# Substitutions at a nanobody interface with ThiS

The target was the thiamine biosynthesis protein ThiS from the Bacteroidota/Chlorobiota group.

Target sequence: MTILVNGNTHDIEGEQTLEELLLEFEISKEMKGIAVALNDDVIPKKMWSDTKVQSSDRIEIIRAVQGG

Starting nanobody, numbered sequentially like the target: EVQLVESGGGLVQPGGSLRLSCAASGRTDSIKFMGWFRQAPGQEREFVALIRVDKDAGDYSDSAKGRFTISRDNAKNTVYLQMNSLKPEDTGVYFCAALSFGTEMLDYWGQGTQVTVSS

A model of the two together, with the target as the first chain:
């Protein structure tokens, strides 16, 4: 199925949780400078493992840049 | 280009309140989210709160829930962070962020405003 991640198409096979998808982008819940929105709603880190990604979902990953 | 200017930081006693402001200027039409991150000395920058610019409700980190409220003034491209029941662990530099989306995500950051919670 196809989803959007930061405006780019991304194909996934089978069911994935938001947590599993974010690991493909090397993002884990231990990281403090991350916020993730699913269909324009921010999903708390504690819900990442319980949130399933669906076809045509839009995922926005907001990551703070460490200093310069 | 988007420019962000934070204000409202300062020194406050534990249990006190502060209200931070972040005014966005420039090409603000494409901004989808605005929010706040903070950085304590020796720590990495961490998420505090985020609001979608066309909504009245924001989303918060676990440490901010119930104590902080993000809001925005639609007419002025300005977001606010009302911080209540402040604790010493809230001390740090608070950075405003704006995120615009199109073919690729672009993020903008302010210079930061210092918040110090100390008895």
């Amino acid at each position: 199925m196809t989803i959007l991640v930061n405006g780019n198409t991304h194909d996934i096979e089978g069911e994935q949780t938001l947590e599993e998808l974010l690991l493909e982008f090397e993002i884990s819940k231990e990281m403090k400078g991350i916020a993730v929105a699913l269909n324009d709603d921010v999903i708390p880190k504690k819900m990442w493992s319980d949130t399933k990604v669906q076809s045509s979902d839009r995922i926005e990953i907001i990551r703070a840049v460490q200093g310069g | 280009e988007v420019q962000l200017v934070e204000s409202g930081g300062g020194l406050v006693q534990p249990g006190g309140s502060l209200r931070l402001s972040c005014a966005a200027s420039g090409r603000t039409d494409s901004i989808k989210f605005m929010g706040w991150f903070r950085q304590a000395p020796g720590q990495e920058r961490e998420f505090v709160a985020l609001i979608r610019v066309d909504k009245d409700a924001g989303d918060y980190s676990d440490s901010a829930k119930g104590r902080f409220t993000i809001s925005r003034d639609n007419a002025k491209n300005t977001v606010y962070l009302q911080m209540n029941s402040l604790k010493p662990e809230d001390t740090g530099v608070y950075f405003c962020a704006a995120l615009s989306f199109g073919t690729e995500m672009l993020d903008y950051w302010g210079q930061g405003t210092q918040v110090t919670v100390s008895s």

All structures and outcomes here were computed, and none was measured in an experiment.

## CDR2 and its neighbours around target D40 to V42

Trial 1 made L50W/D59I in the binder's CDR2, where both original residues rested against target V42. This binder was a weaker predicted hit than the starting design, which remained the incumbent. No reliable pose emerged, so crowding by tryptophan was only one possible cause.

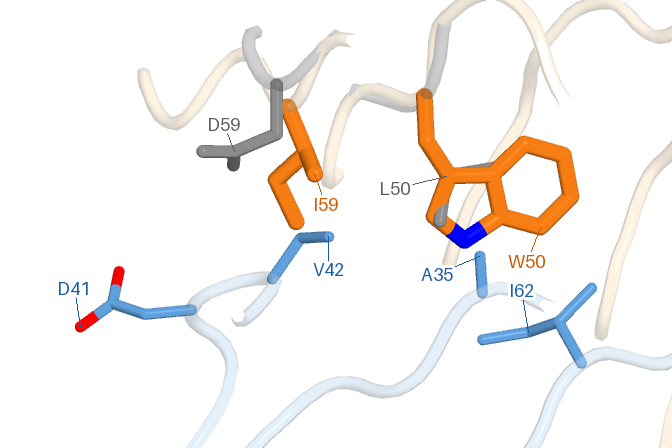
L50W/D59I laid onto the earlier pose near target A35, D41, V42 and I62, with old side chains gray, new ones orange and target residues blue. Throughout, dashed lines are the polar contacts of just the one model drawn; some don't hold up in repeat predictions, and the text doesn't count them.

Trial 2, L50H/D59M/L99G, changed the same pair along with CDR3's L99, which touched target I62. Predicted affinity moved downward, and the binder could not be placed with confidence. Losing both leucines may have stripped away hydrophobic packing.

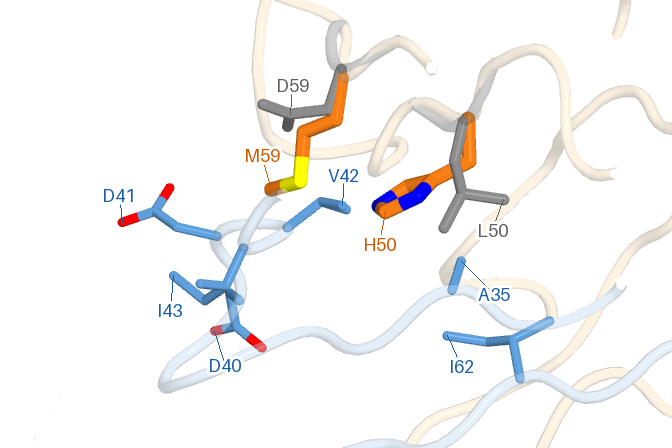
L50H/D59M laid onto the earlier pose near target A35, V42 and I62.

Trial 3 made A57S at a CDR2 position with no lasting target contact. The modelled complex was about as stable as before, and the incumbent stayed. The serine found no steady partner either, although binder K32 now met target D40.

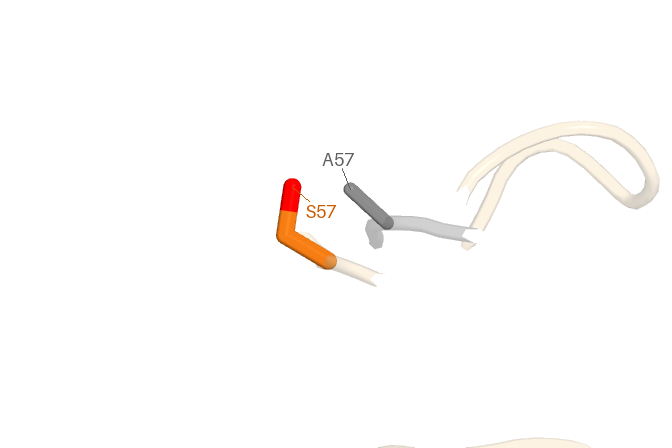
A57S, with no target residue near enough to draw.

Trial 4 combined R52N/A57S/M105F. Binder R52 had formed a salt bridge with target D40, and M105 in CDR3 had touched target N6. The variant was a keeper, predicted to bind better, and became the incumbent. N52 hydrogen-bonded to the backbone of target D40, while F105 reached target E60 as well as N6. Since A57S alone had been neutral, the other substitutions probably mattered more, but their shares could not be separated.

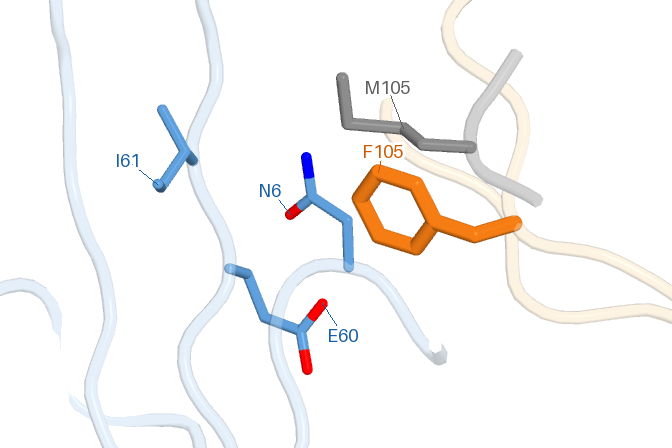
M105F beside target N6, E60 and I61.

Trial 5 made F33Y/L50W. F33 in CDR1 lay against target A37, D40, V42 and E60, and L50 against target V42 and I62. This was a far weaker predicted hit than the incumbent, with no dependable pose. Suspicion fell on the bulky tryptophan, shared with trial 1, though neither trial isolated it.

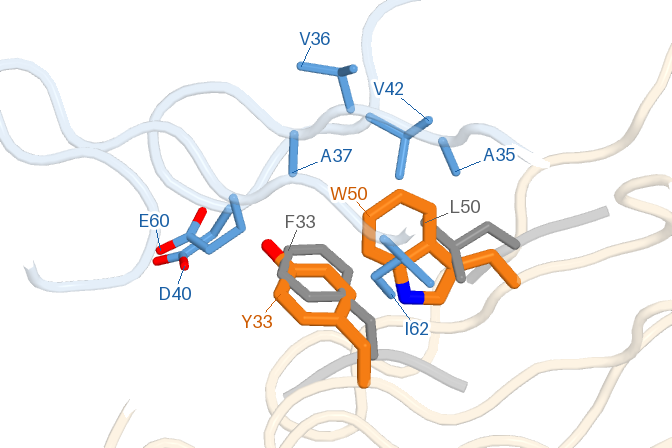
F33Y/L50W among target A37, D40, V42, E60 and I62.

Trial 6, K55Q, replaced a CDR2 lysine that formed a salt bridge with target D41. Computed affinity fell, and the binding geometry became uncertain. Glutamine is polar but uncharged, so this acidic spot probably favored the positive charge.

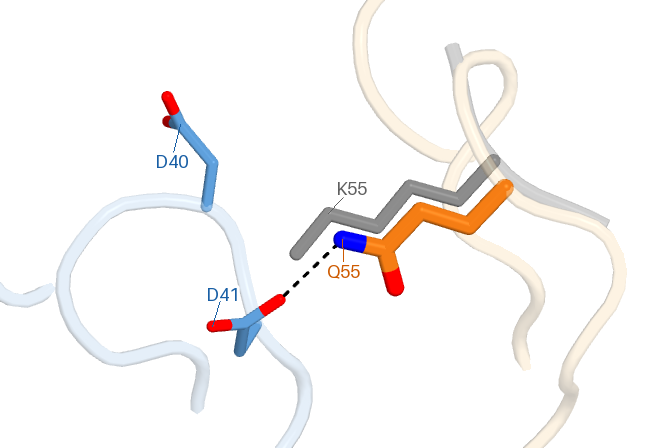
K55Q beside target D40 and D41.

## CDR3 and CDR1 along the target E60 strand

Trial 7, F101G, removed a CDR3 ring that leaned on target E60. The complex was predicted to be more stable, making this the incumbent. G101 had no steady target contact, so contacts did not explain the gain. Glycine may have relaxed the loop or left the carboxylate better exposed to water.

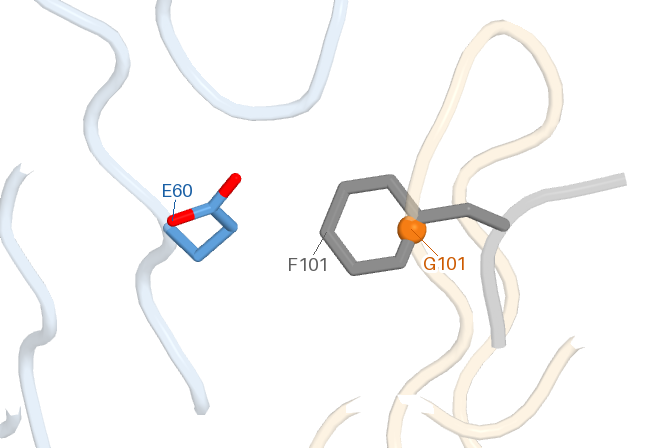
F101G beside target E60.

Trial 8 made F105L where the binder's ring met target N6 and E60. The variant was dropped, as it was predicted to bind worse. Leucine touched the same residues, suggesting that a broad, flat ring covered them better than a smaller, branched chain.

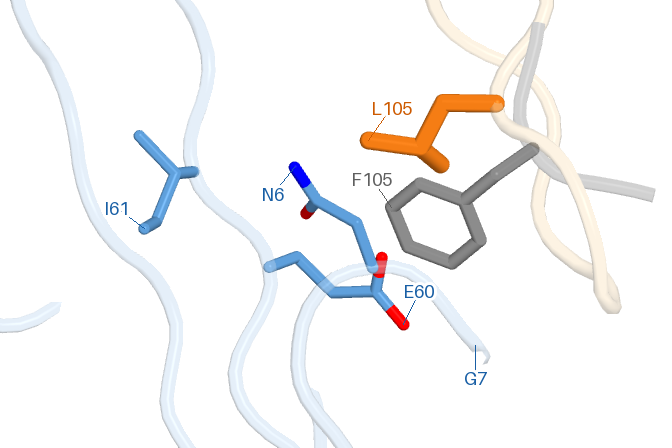
F105L near target N6, G7, E60 and I61.

Trial 9 paired F33Y/D107L. F33 still lay against target A37, D40, V42 and E60, whereas D107 in CDR3 had no steady partner. This binder was a stronger predicted hit and became the incumbent. Y33 hydrogen-bonded to target E60, and L107 settled against target I62. Binder K32 also gained a salt bridge to target E60, and S57 a hydrogen bond to the backbone of target V42. Either the added hydroxyl or the new hydrophobic contact could have helped.

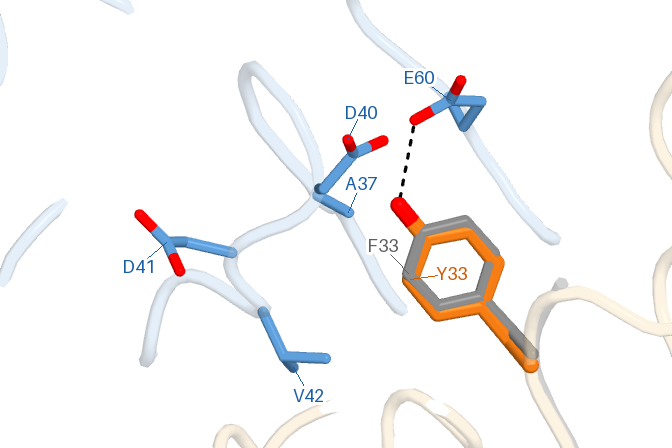
F33Y among target A37, D40, V42 and E60.

## The loops facing target V42 and N6

Trial 10 made S57N/D59M. S57 bonded to the backbone of target V42, and D59 touched target V42 and P44. Predicted affinity moved downward. M59 kept those neighbours, but N57 lost the bond. Meanwhile, binder K32 gained contact with target D40 and binder K55 lost it. Serine's short reach may have suited the backbone better, though methionine could also have contributed.

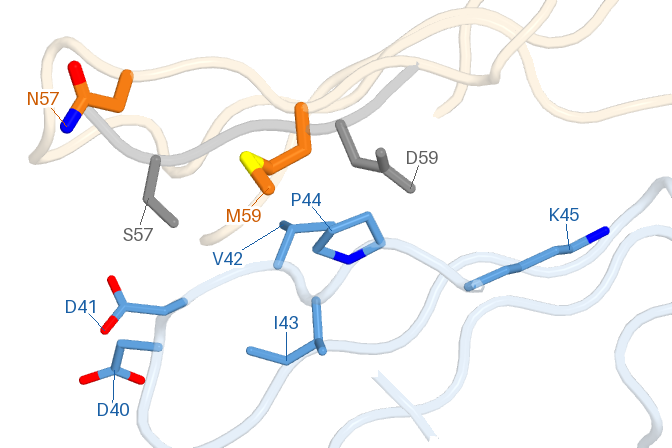
S57N/D59M near target D40, V42 and P44.

Trial 11 combined S57H/L99I/F105W. Besides the backbone-bonded serine, it changed L99, against target E60 and I62, and F105, against target N6, G7 and E60. The modelled complex was far less stable. W105 spread over target N6, E60, I61 and I62, but H57 had no steady partner, I99 kept only target I62, and binder L50 lost touch with that residue. These losses plausibly outweighed anything the larger ring offered.

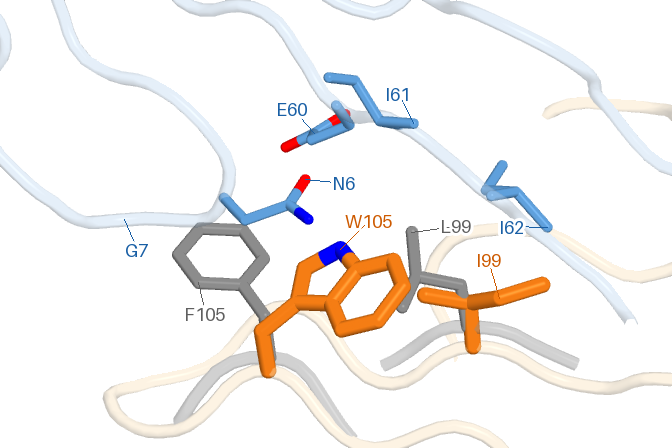
L99I/F105W near target N6, E60, I61 and I62.

Trial 12, Y33K/N52H/F105N, replaced the binder's hydrogen-bond partners for target E60 and D40, plus the ring beside target N6. Predicted to bind far worse, the variant was dropped. It had no trustworthy pose, perhaps because exchanging both aromatic rings for polar chains removed too much packing surface.

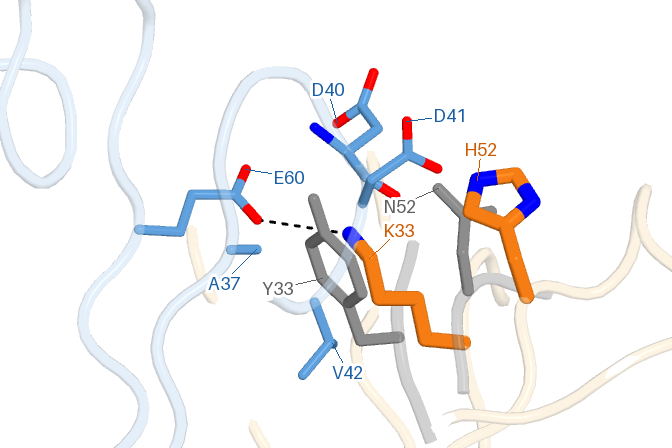
Y33K/N52H near target A37, D40, V42 and E60.

Trial 13 made F105W alone, at the ring touching target N6, G7 and E60. This was a stronger predicted hit and became the incumbent. W105 lay against target N6 and E60, while binder K32 lost its salt bridge to E60. New partners therefore did not explain the gain, though the broader ring may have fitted more closely. Trial 11's decline now seemed to stem from its other substitutions or from the combination.

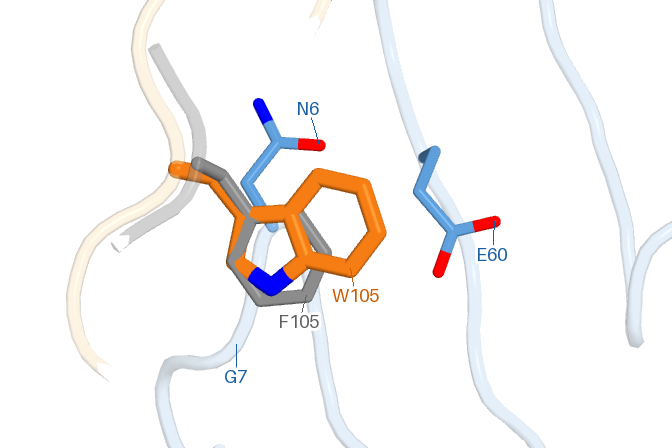
F105W beside target N6, G7 and E60.

## The hydrophobic patch around target I62 and its rim

Trial 14 made L50G/G58S/L99A. L50 touched target A35, V42 and I62, G58 grazed target V42, and L99 met target E60 and I62. Predicted affinity fell sharply. G50 had no steady contact, A99 retained only target I62, and S58 still just brushed V42. Shortening both leucines probably left gaps over the hydrophobic patch.

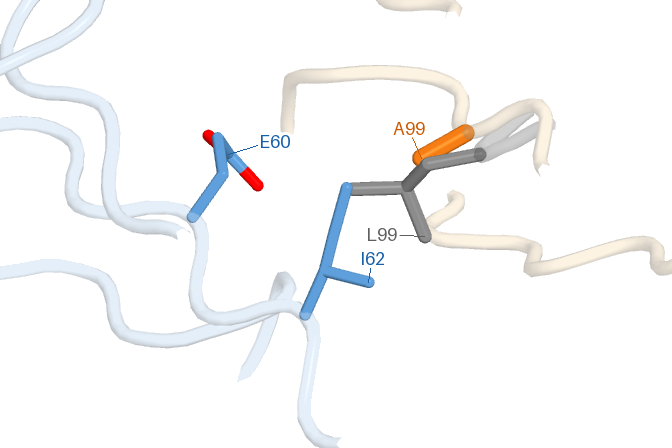
L99A beside target E60 and I62.

Trial 15, D54R/T103I, changed CDR2 and CDR3 residues that lacked steady target contacts. The complex was predicted to be about as stable as before, so the incumbent stayed. R54 found no partner, and I103 only grazed target G7. Binder W105 traded packing against target E60 for hydrogen bonds to N6 and E60. The binder's G102 backbone also bonded to target E60, while Y33 lost its bond there. These exchanges may have cancelled out.

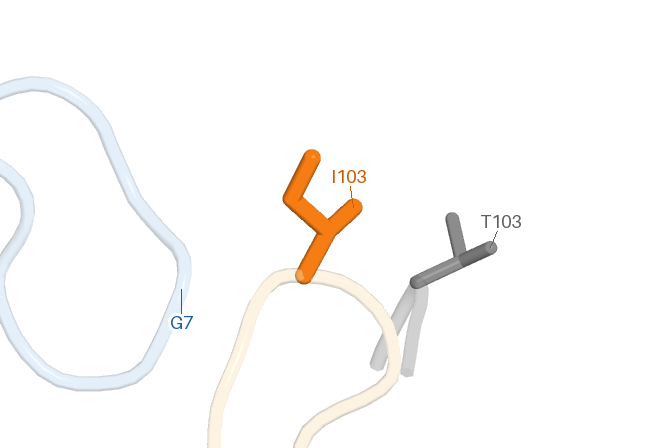
T103I beside target G7.

Trial 16 made L107H where the leucine rested on target I62. The variant was dropped for poorer predicted binding. H107 kept that contact and added hydrogen bonds to the backbone of target I61 and R63, and binder Y33 reached target I62. The extra bonds may not have repaid the cost of taking a polar ring out of water.

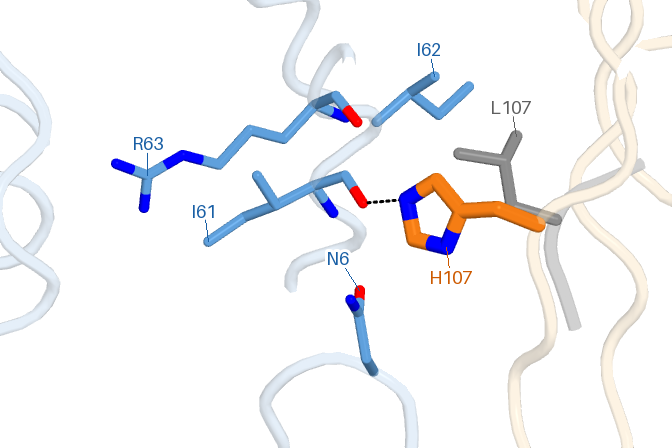
L107H near target N6, I61, I62 and R63.

Trial 17, Y33A, replaced the tyrosine that covered target A37 and V42 and bonded to target E60. This binder was a far weaker predicted hit than the incumbent and could not be reliably positioned. Alanine offers neither ring nor hydroxyl, so both packing and hydrogen bonding were probably lost.

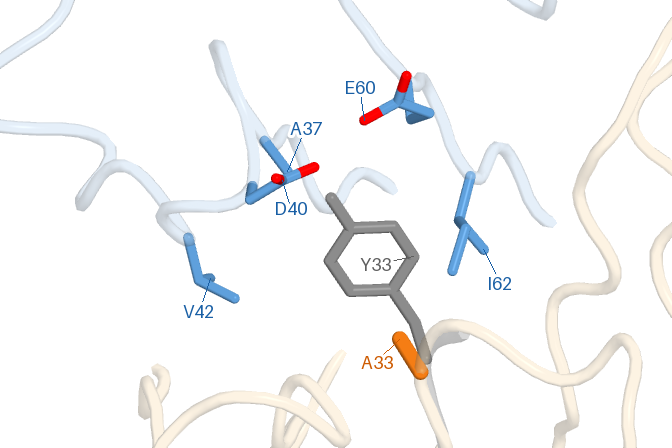
Y33A laid onto the earlier pose near target A37, V42 and E60.

Trial 18 made L50F at the leucine between target A35, V42 and I62. Computed affinity moved steeply downward. F50 retained target A35 and I62 but lost V42. Since both side chains are hydrophobic, shape was the likely problem, consistent with the earlier L50W variants.

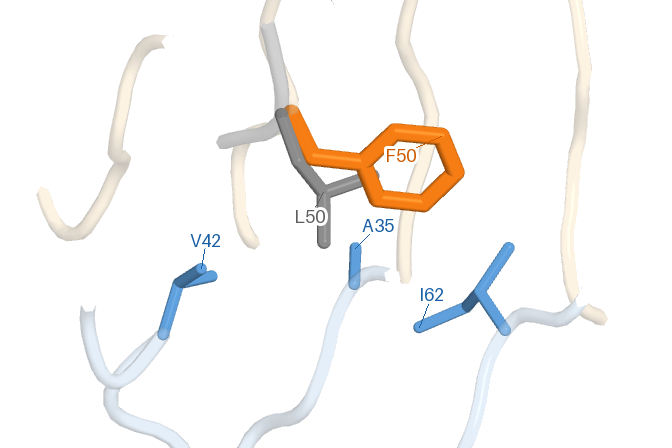
L50F among target A35, V42 and I62.

## The whole interface

The best design was the incumbent from trial 13, carrying F33Y/R52N/A57S/F101G/M105W/D107L. It was predicted to bind far better than the start, with moderate confidence in the modelled interface.

Final sequence: EVQLVESGGGLVQPGGSLRLSCAASGRTDSIKYMGWFRQAPGQEREFVALINVDKDSGDYSDSAKGRFTISRDNAKNTVYLQMNSLKPEDTGVYFCAALSGGTEWLLYWGQGTQVTVSS

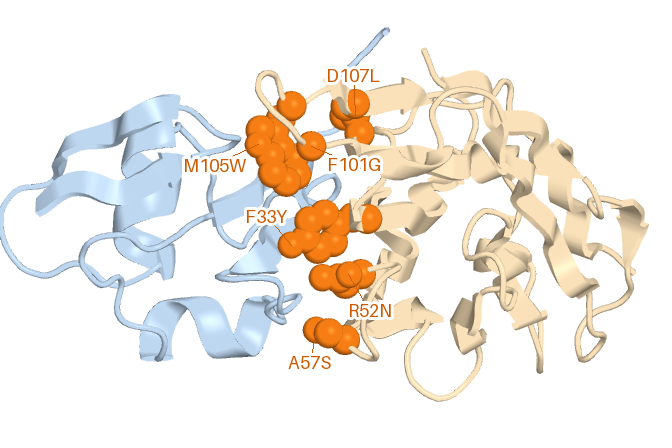
The final complex, with the target pale blue, the binder pale orange and side chains that differ from the start as orange spheres.

The predictions favored close hydrophobic cover for target A35, A37, V42 and I62, supplied by binder Y33 and leucines at 50, 99 and 107. Position 99 was only tested in combinations. Binder framework residues F37, F47 and W109 extended the interface across target G33, A35, I62 and A64, but were never varied. Beside target N6 and E60, binder position 105 favored a large aromatic, with tryptophan ahead of phenylalanine and leucine behind both, while 101 did better as glycine than phenylalanine.

At the polar rim, the favored design kept binder K55 opposite target D41. It also used short polar side chains, N52 and S57, to reach the target backbone, although neither was shown to help alone. The predictions argued against an aromatic ring at binder position 50, alanine at 33, histidine at 107, neutralizing K55, and shortening L50 and L99 together. Overall, they appeared to reward a side chain's fit to its surroundings more than additional contacts.